# Fitting a minibinder to an HTH iclR-type domain

The surface our binder covers is mostly helical, a patch where exposed aromatic rings lie among charged side chains, with loops around the rim. It belongs to our target, an HTH iclR-type domain-containing protein.

Here is the target: MNSSVFYRKTISNVLKIFRVLKKAEDEGRGALTVSEIARESGLHKWTVSRTVDIWMSHFVESTVLEELEDIGLKIKLVRLSKPDITEEQILRGLNIRI

And here is the starting minibinder, 81 residues long: DDEVMERFMAFERRMLQALQNGEISEEVFASWMEELDALFDQFIEESEGVDDQEEYERFMAEMRQMLMELIRKFEEYLRRQ

This is the structural model for those sequences.
Amino acid sequence: MNSSVFYRKTISNVLKIFRVLKKAEDEGRGALTVSEIARESGLHKWTVSRTVDIWMSHFVESTVLEELEDIGLKIKLVRLSKPDITEEQILRGLNIRI
Amino acid sequence: DDEVMERFMAFERRMLQALQNGEISEEVFASWMEELDALFDQFIEESEGVDDQEEYERFMAEMRQMLMELIRKFEEYLRRQ
Repeated sequence: MNSSVFYRKTISNVLKIFRVLKKAEDEGRGALTVSEIARESGLHKWTVSRTVDIWMSHFVESTVLEELEDIGLKIKLVRLSKPDITEEQILRGLNIRI
Repeated sequence: DDEVMERFMAFERRMLQALQNGEISEEVFASWMEELDALFDQFIEESEGVDDQEEYERFMAEMRQMLMELIRKFEEYLRRQ
């Protein structure tokens, strides 16, 4: 296992984002915008976008809200594609990838 | 829509692919990712202090230049292997 500062930061960011998404699913809120995740996780929106796209794509799905895209607003909606995934499974998957 | 952000993510994905394809070791990957992550953090921190459009455009140009230099160094490293 790589214990570099980057890996520890990435693991922390993944778990923070996962917990926001899991809570939203459990509460019936469904998908969230990157801005909503940033606010609720305490992470910068660019950190959220980076982490979701690169490190979470195998258990998170993103879709662009098409109605707003027609008027030049690009809003991405994010939710768990595997709603039953656990933090242990996420951590094991990250260690394997690294 | 932020072009520099898209370039950051494309480069990070390329480095991850290099690791997964066996082009670089885990130790090499971690070293390059720490450099990218430091630049990313600098980008975030400095962007929050920029209030006017002209200053923002200059800031984005500087960040783009620094990112392209890091990409060039990584590509050169790969060629020398």

The binder's first helix runs across target Trp46, Arg50, Asp53, Ile54 and Trp55. Its second helix shares part of that surface and also covers target Phe6, Tyr7 and Lys9.

We compare each step with the best design so far, which we call the reference. Every structure and every change in binding comes from a computational model, and none is measured.

## 1. Met33→Gly

If the binder is given Met33→Gly, it is predicted to bind far worse. Met33, in the second helix, rests against target Phe6. With glycine there, the model finds no convincing placement for the binder. Glycine removes the side chain and tends to loosen helices, and in this sequence either effect could be responsible.

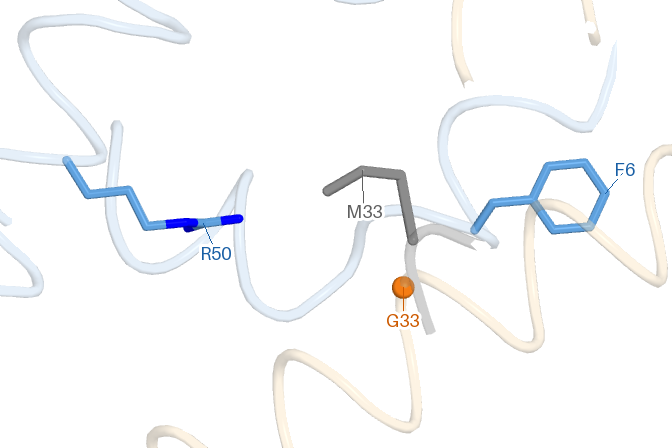
Met33→Gly beside target Phe6 and Arg50, with the old side chain in gray, the new residue in orange and target residues in blue. Dashes in these pictures mark polar contacts in a single prediction; only those that persist from model to model count as bonds in the text.

## 2. Met9→Lys

Met9→Lys is a predicted gain for binding. The methionine, in the first helix, lies against target Arg50, Asp53 and Ile54. Lysine's long carbon chain keeps those contacts, while its amino group adds a salt bridge to target Asp53 and a hydrogen bond to Ser49. These additions seem to outweigh the like charge of nearby target Lys76. This design becomes the reference.

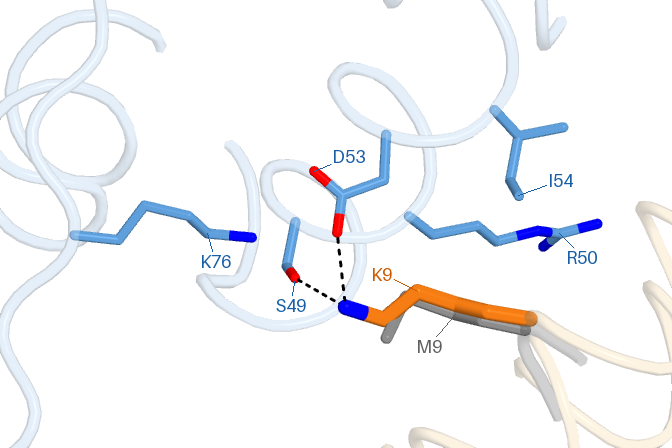
Met9→Lys among target Ser49, Arg50, Asp53, Ile54 and Lys76.

## 3. Lys9→Arg + Leu16→Tyr + Gln20→Val

Following Lys9→Arg + Leu16→Tyr + Gln20→Val, the binder is expected to hold much less tightly. All three sit in the first helix. Arginine keeps the bonds to target Ser49 and Asp53 but loses Ile54. Tyrosine meets target Trp55 as leucine does, and valine gives up a faint contact with target Arg97. These modest changes don't readily explain so large a drop.

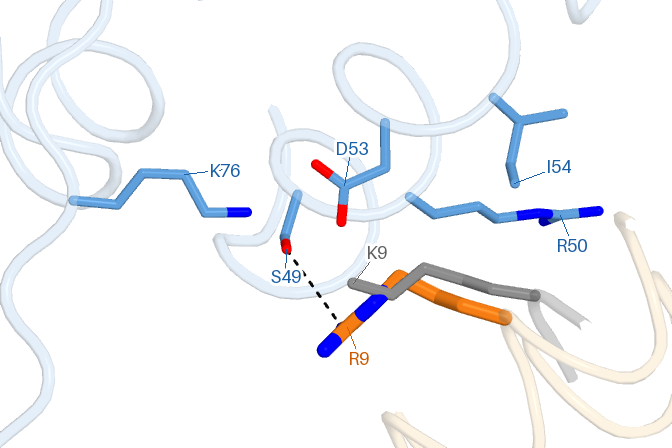
Lys9→Arg with target Ser49, Arg50, Asp53, Ile54 and Lys76.

## 4. Arg13→His + Leu16→Phe

Modelled binding after Arg13→His + Leu16→Phe is weaker. These first-helix positions keep their partners, target Ile54 for position 13 and Trp55 for position 16, so the contacts offer no explanation. An aromatic ring at 16 features in this loss and the previous one, which hints that leucine fits better, but neither step isolates it.

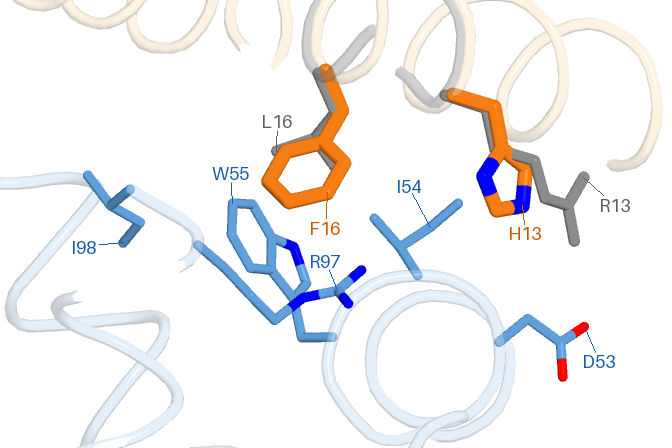
Arg13→His + Leu16→Phe near target Ile54, Trp55 and Ile98.

## 5. Met5→His + Asp37→Trp

Met5→His + Asp37→Trp is predicted to impair binding severely. Position 5, in the first helix, stays against target Trp46. In the second helix, Asp37 touches target Phe6 and forms salt bridges with target Lys9 and Arg50. Tryptophan spreads over those residues and Thr10, and binder Phe29 gains contact with Phe6. The extra packing may be a poor exchange for charge pairing, though the histidine could also contribute.

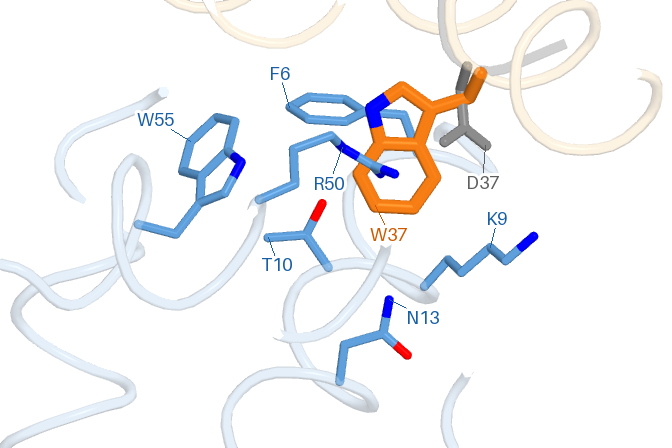
Asp37→Trp with target Phe6, Lys9, Thr10 and Arg50.

## 6. Arg13→Pro + Phe29→Leu

Given Arg13→Pro + Phe29→Leu, the design is expected to bind much worse. In the reference, Arg13 leans on target Ile54 and Phe29, in the second helix, on target Trp55. The variant cannot be placed reliably. Proline lacks the backbone hydrogen that a helix needs, and leucine removes an aromatic partner for Trp55, so either might do the damage.

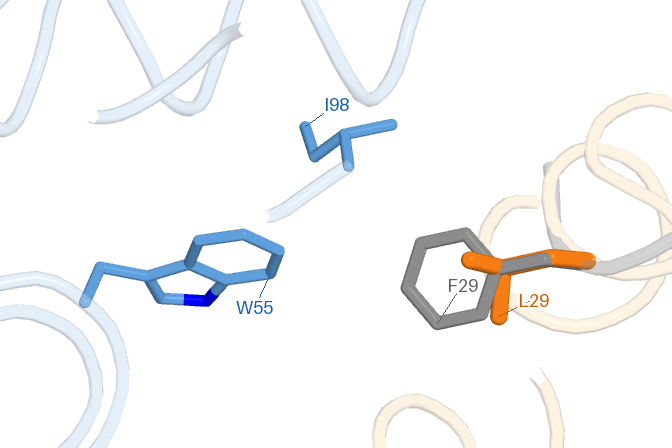
Phe29→Leu near target Trp55 and Ile98, with the variant laid onto the earlier design's pose.

## 7. Phe40→Val

Phe40→Val is a computed loss for binding. From the second helix, the phenyl ring spans target Trp46, Thr47 and Arg50, whereas valine reaches only Arg50. Packing also disappears between binder Glu12 and target Arg50, and between binder Ser47 and target Trp46. A large side chain here apparently helps seat other parts of the interface.

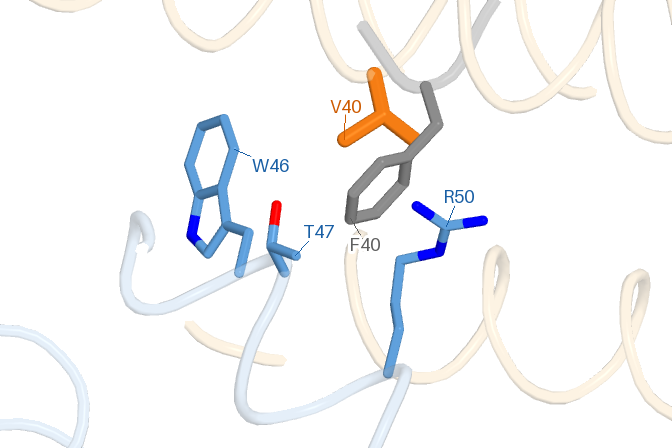
Phe40→Val against target Trp46, Thr47 and Arg50.

## 8. Asp37→Val

Following Asp37→Val, the binder is predicted to hold far less tightly. No trustworthy complex emerges, so we can only reason from the old contacts. Valine cannot pair with the positive charges of target Lys9 and Arg50, and its branched shape is poorly suited to a helix. This time the loss belongs to position 37 alone.

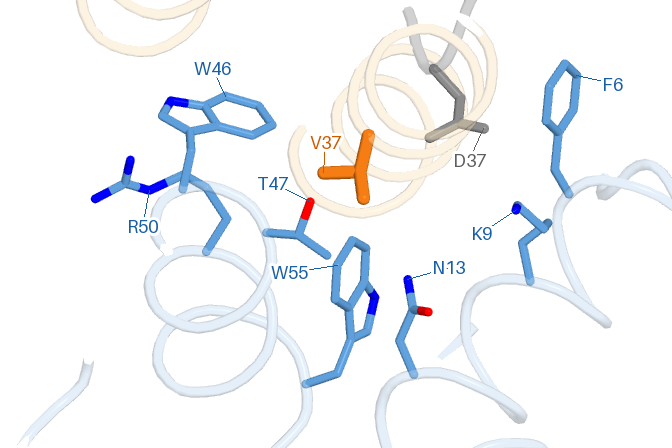
Asp37→Val with target Phe6, Lys9, Arg50 and their neighbors.

## 9. Gln20→Glu + Phe43→Tyr + Ile44→Gln

Predicted binding after Gln20→Glu + Phe43→Tyr + Ile44→Gln is weaker. Yet Glu20 turns a glancing contact with target Arg97 into a salt bridge. In the second helix, Tyr43 sits more fully on target Trp46, while Gln44 keeps target His44 and Trp46 and adds hydrogen bonding to Thr47. The contacts don't account for the loss. One possibility is that stripping water from these polar groups costs more than their bonds return.

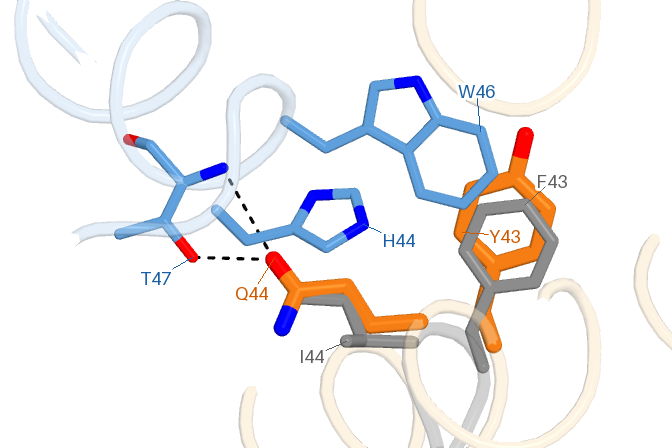
Phe43→Tyr + Ile44→Gln beside target His44, Trp46 and Thr47.

## 10. Glu26→Leu

Glu26→Leu is expected to make no real difference to binding. This second-helix glutamate only brushes target Asn2 and Ile98, both in loops, and leucine just grazes Ile98. There seems to be little at stake at this edge, and the reference keeps Glu26.

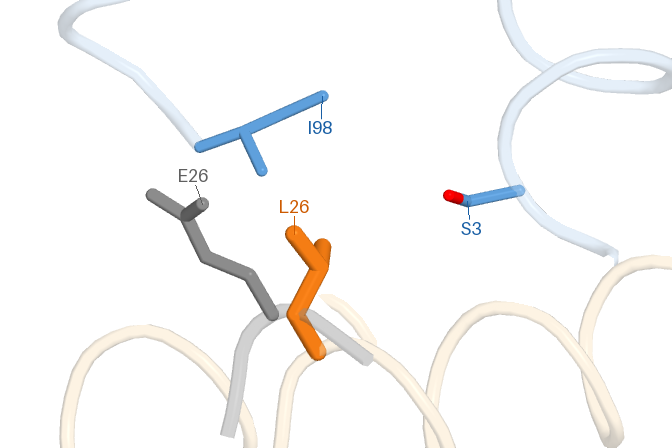
Glu26→Leu near target Ser3 and Ile98.

## 11. Glu12→Asp + Glu26→Trp + Phe29→Leu

With Glu12→Asp + Glu26→Trp + Phe29→Leu, the design is predicted to bind far worse. In the reference, Glu12 reaches from the first helix to pair with target Arg50, touch Ile54 and hydrogen-bond to Trp55. Aspartate has the same charge but may fall short. We also lose the Phe29 ring and add bulk at 26, and with the binder's placement uncertain, the cause stays open.

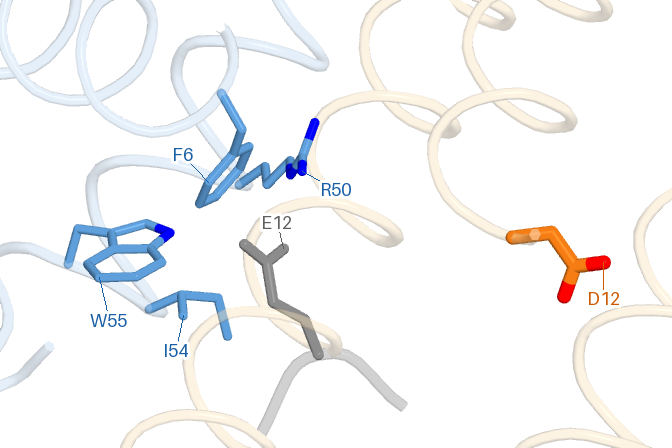
Glu12→Asp near target Arg50, Ile54 and Trp55, with the variant superimposed on the earlier design's pose.

## 12. Phe29→Lys

Phe29→Lys is a large predicted loss for binding. The ring lies against target Trp55, whereas lysine leaves that partner and merely skims target Ile98. This single substitution suggests that Trp55 needs a nonpolar neighbor here. Both designs with leucine at 29 also fare badly, so the ring itself may matter, although they carry other substitutions.

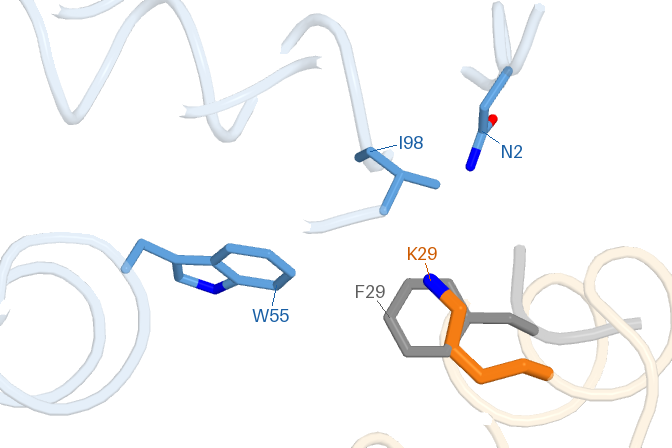
Phe29→Lys with target Asn2, Trp55 and Ile98.

## 13. Asp37→Ser

Following Asp37→Ser, we expect the binder to hold less tightly. Serine hydrogen-bonds to target Arg50 but gives up the salt bridges and the packing on Phe6. Elsewhere, binder Phe29 picks up target Phe6, and binder Glu34 bonds to the backbone of target Val5 and Phe6. The loss is milder than with valine, perhaps because a small polar group does part of aspartate's job.

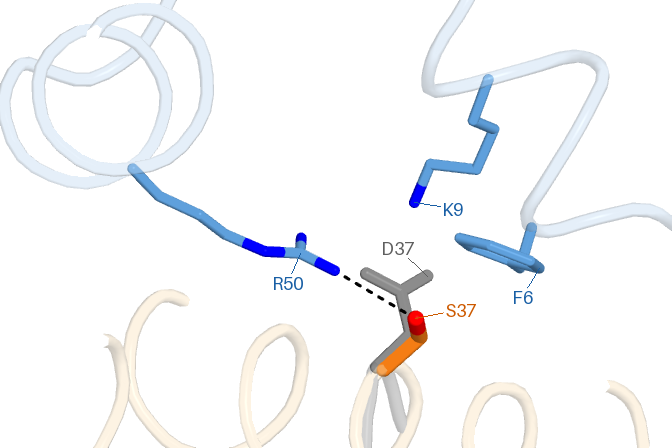
Asp37→Ser beside target Phe6, Lys9 and Arg50.

## 14. Tyr56→Phe

Computed binding after Tyr56→Phe is about the same. Position 56 is in the third helix, where neither ring makes lasting contact with the target. Binder Glu34 again gains hydrogen bonds to the backbone of target Val5 and Phe6, with no evident benefit. The reference is still the design from step 2.

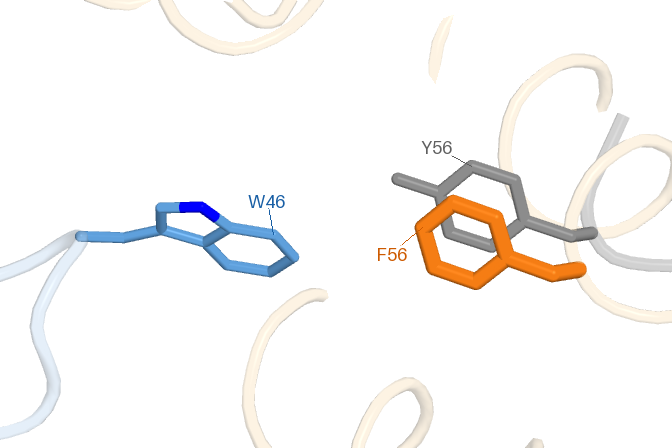
Tyr56→Phe with target Trp46.

## 15. Met5→Leu + Tyr56→Arg

Met5→Leu + Tyr56→Arg is predicted to improve binding. Leucine rests on target Trp46 as methionine does, and Arg56 comes just within reach of the same ring. Leucine may offer a less flexible nonpolar surface, and arginine can interact favorably with aromatic rings, but the contacts change too little to credit either. Both substitutions enter the reference.

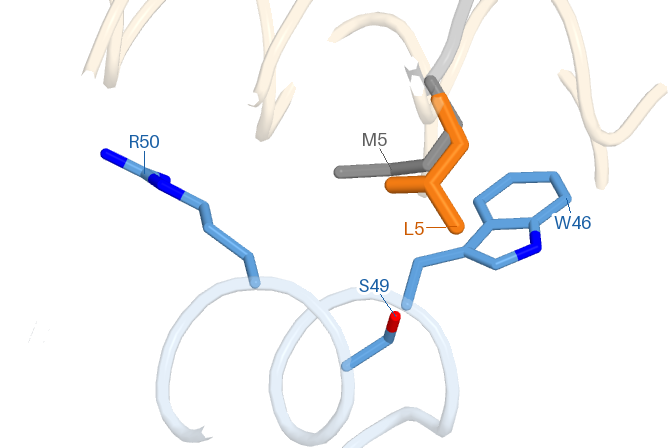
Met5→Leu near target Trp46, Ser49 and Arg50.

## 16. Ala30→Val + Met33→Gly + Glu57→Ala

If the binder is given Ala30→Val + Met33→Gly + Glu57→Ala, it is expected to bind better. In the second helix, Val30 settles against target Ser4 and Tyr7, which alanine hardly reaches, while Gly33 keeps only a trace of contact with target Phe6. Position 57, in the third helix, has no stable target partner either way. Binder Glu12 loses its packing on target Arg50, and Asp37 its bridge to target Lys9, but each keeps its salt bridge to Arg50.

Recall that Met33→Gly alone is very damaging in the starting design. Valine, one helical turn away, may compensate for the missing bulk, though Ala57 and the substitutions adopted earlier could matter too. All three are carried forward.

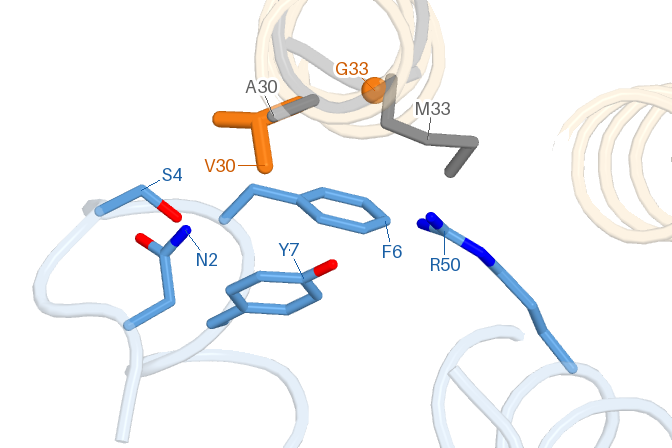
Ala30→Val + Met33→Gly beside target Ser4, Phe6 and Tyr7.

## What this target wants

The best design overall comes from step 16: DDEVLERFKAFERRMLQALQNGEISEEVFVSWGEELDALFDQFIEESEGVDDQEERARFMAEMRQMLMELIRKFEEYLRRQ

It carries Met5→Leu + Met9→Lys + Ala30→Val + Met33→Gly + Tyr56→Arg + Glu57→Ala, and is predicted to bind far better than the start, with a confidently modelled interface.

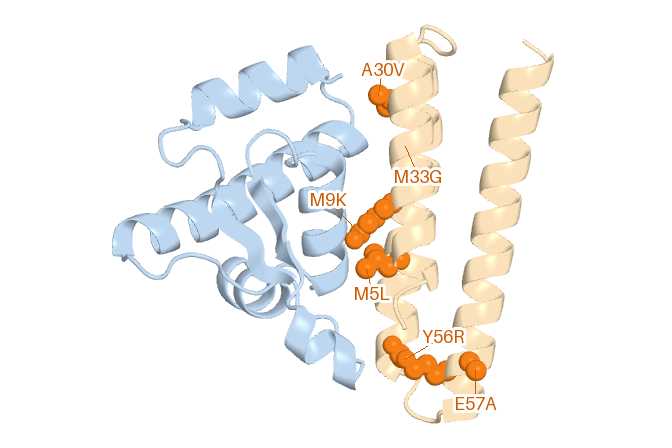
The whole final complex, with the target pale blue, the binder pale orange and side chains that differ from the start as orange spheres.

The predictions favor matched charges at the center of the site. Binder Lys9 pairs with target Asp53, while binder Glu12 and Asp37 pair with target Arg50. Single substitutions support lysine at 9 and aspartate at 37, and the case for glutamate at 12 is less direct.

Around those charges, they favor nonpolar cover for the target's aromatic rings, most clearly binder Phe40 on Trp46 and binder Phe29 on Trp55. Leucines at binder positions 5 and 16 and valine at 30 fit this picture, though that evidence comes from combined substitutions. Binder positions 26 and 56 appear more tolerant.

In the binder, the predictions argue against removing the charge at 37, putting lysine at 29, shrinking Phe40, or cutting Met33 back to glycine in an otherwise unchanged design. Proline within a helix and aromatic rings at 16 are also suspect. Added contacts alone are no guarantee of better predicted binding, so build on the charge pairs and aromatic packing, and judge each substitution alongside its neighbors.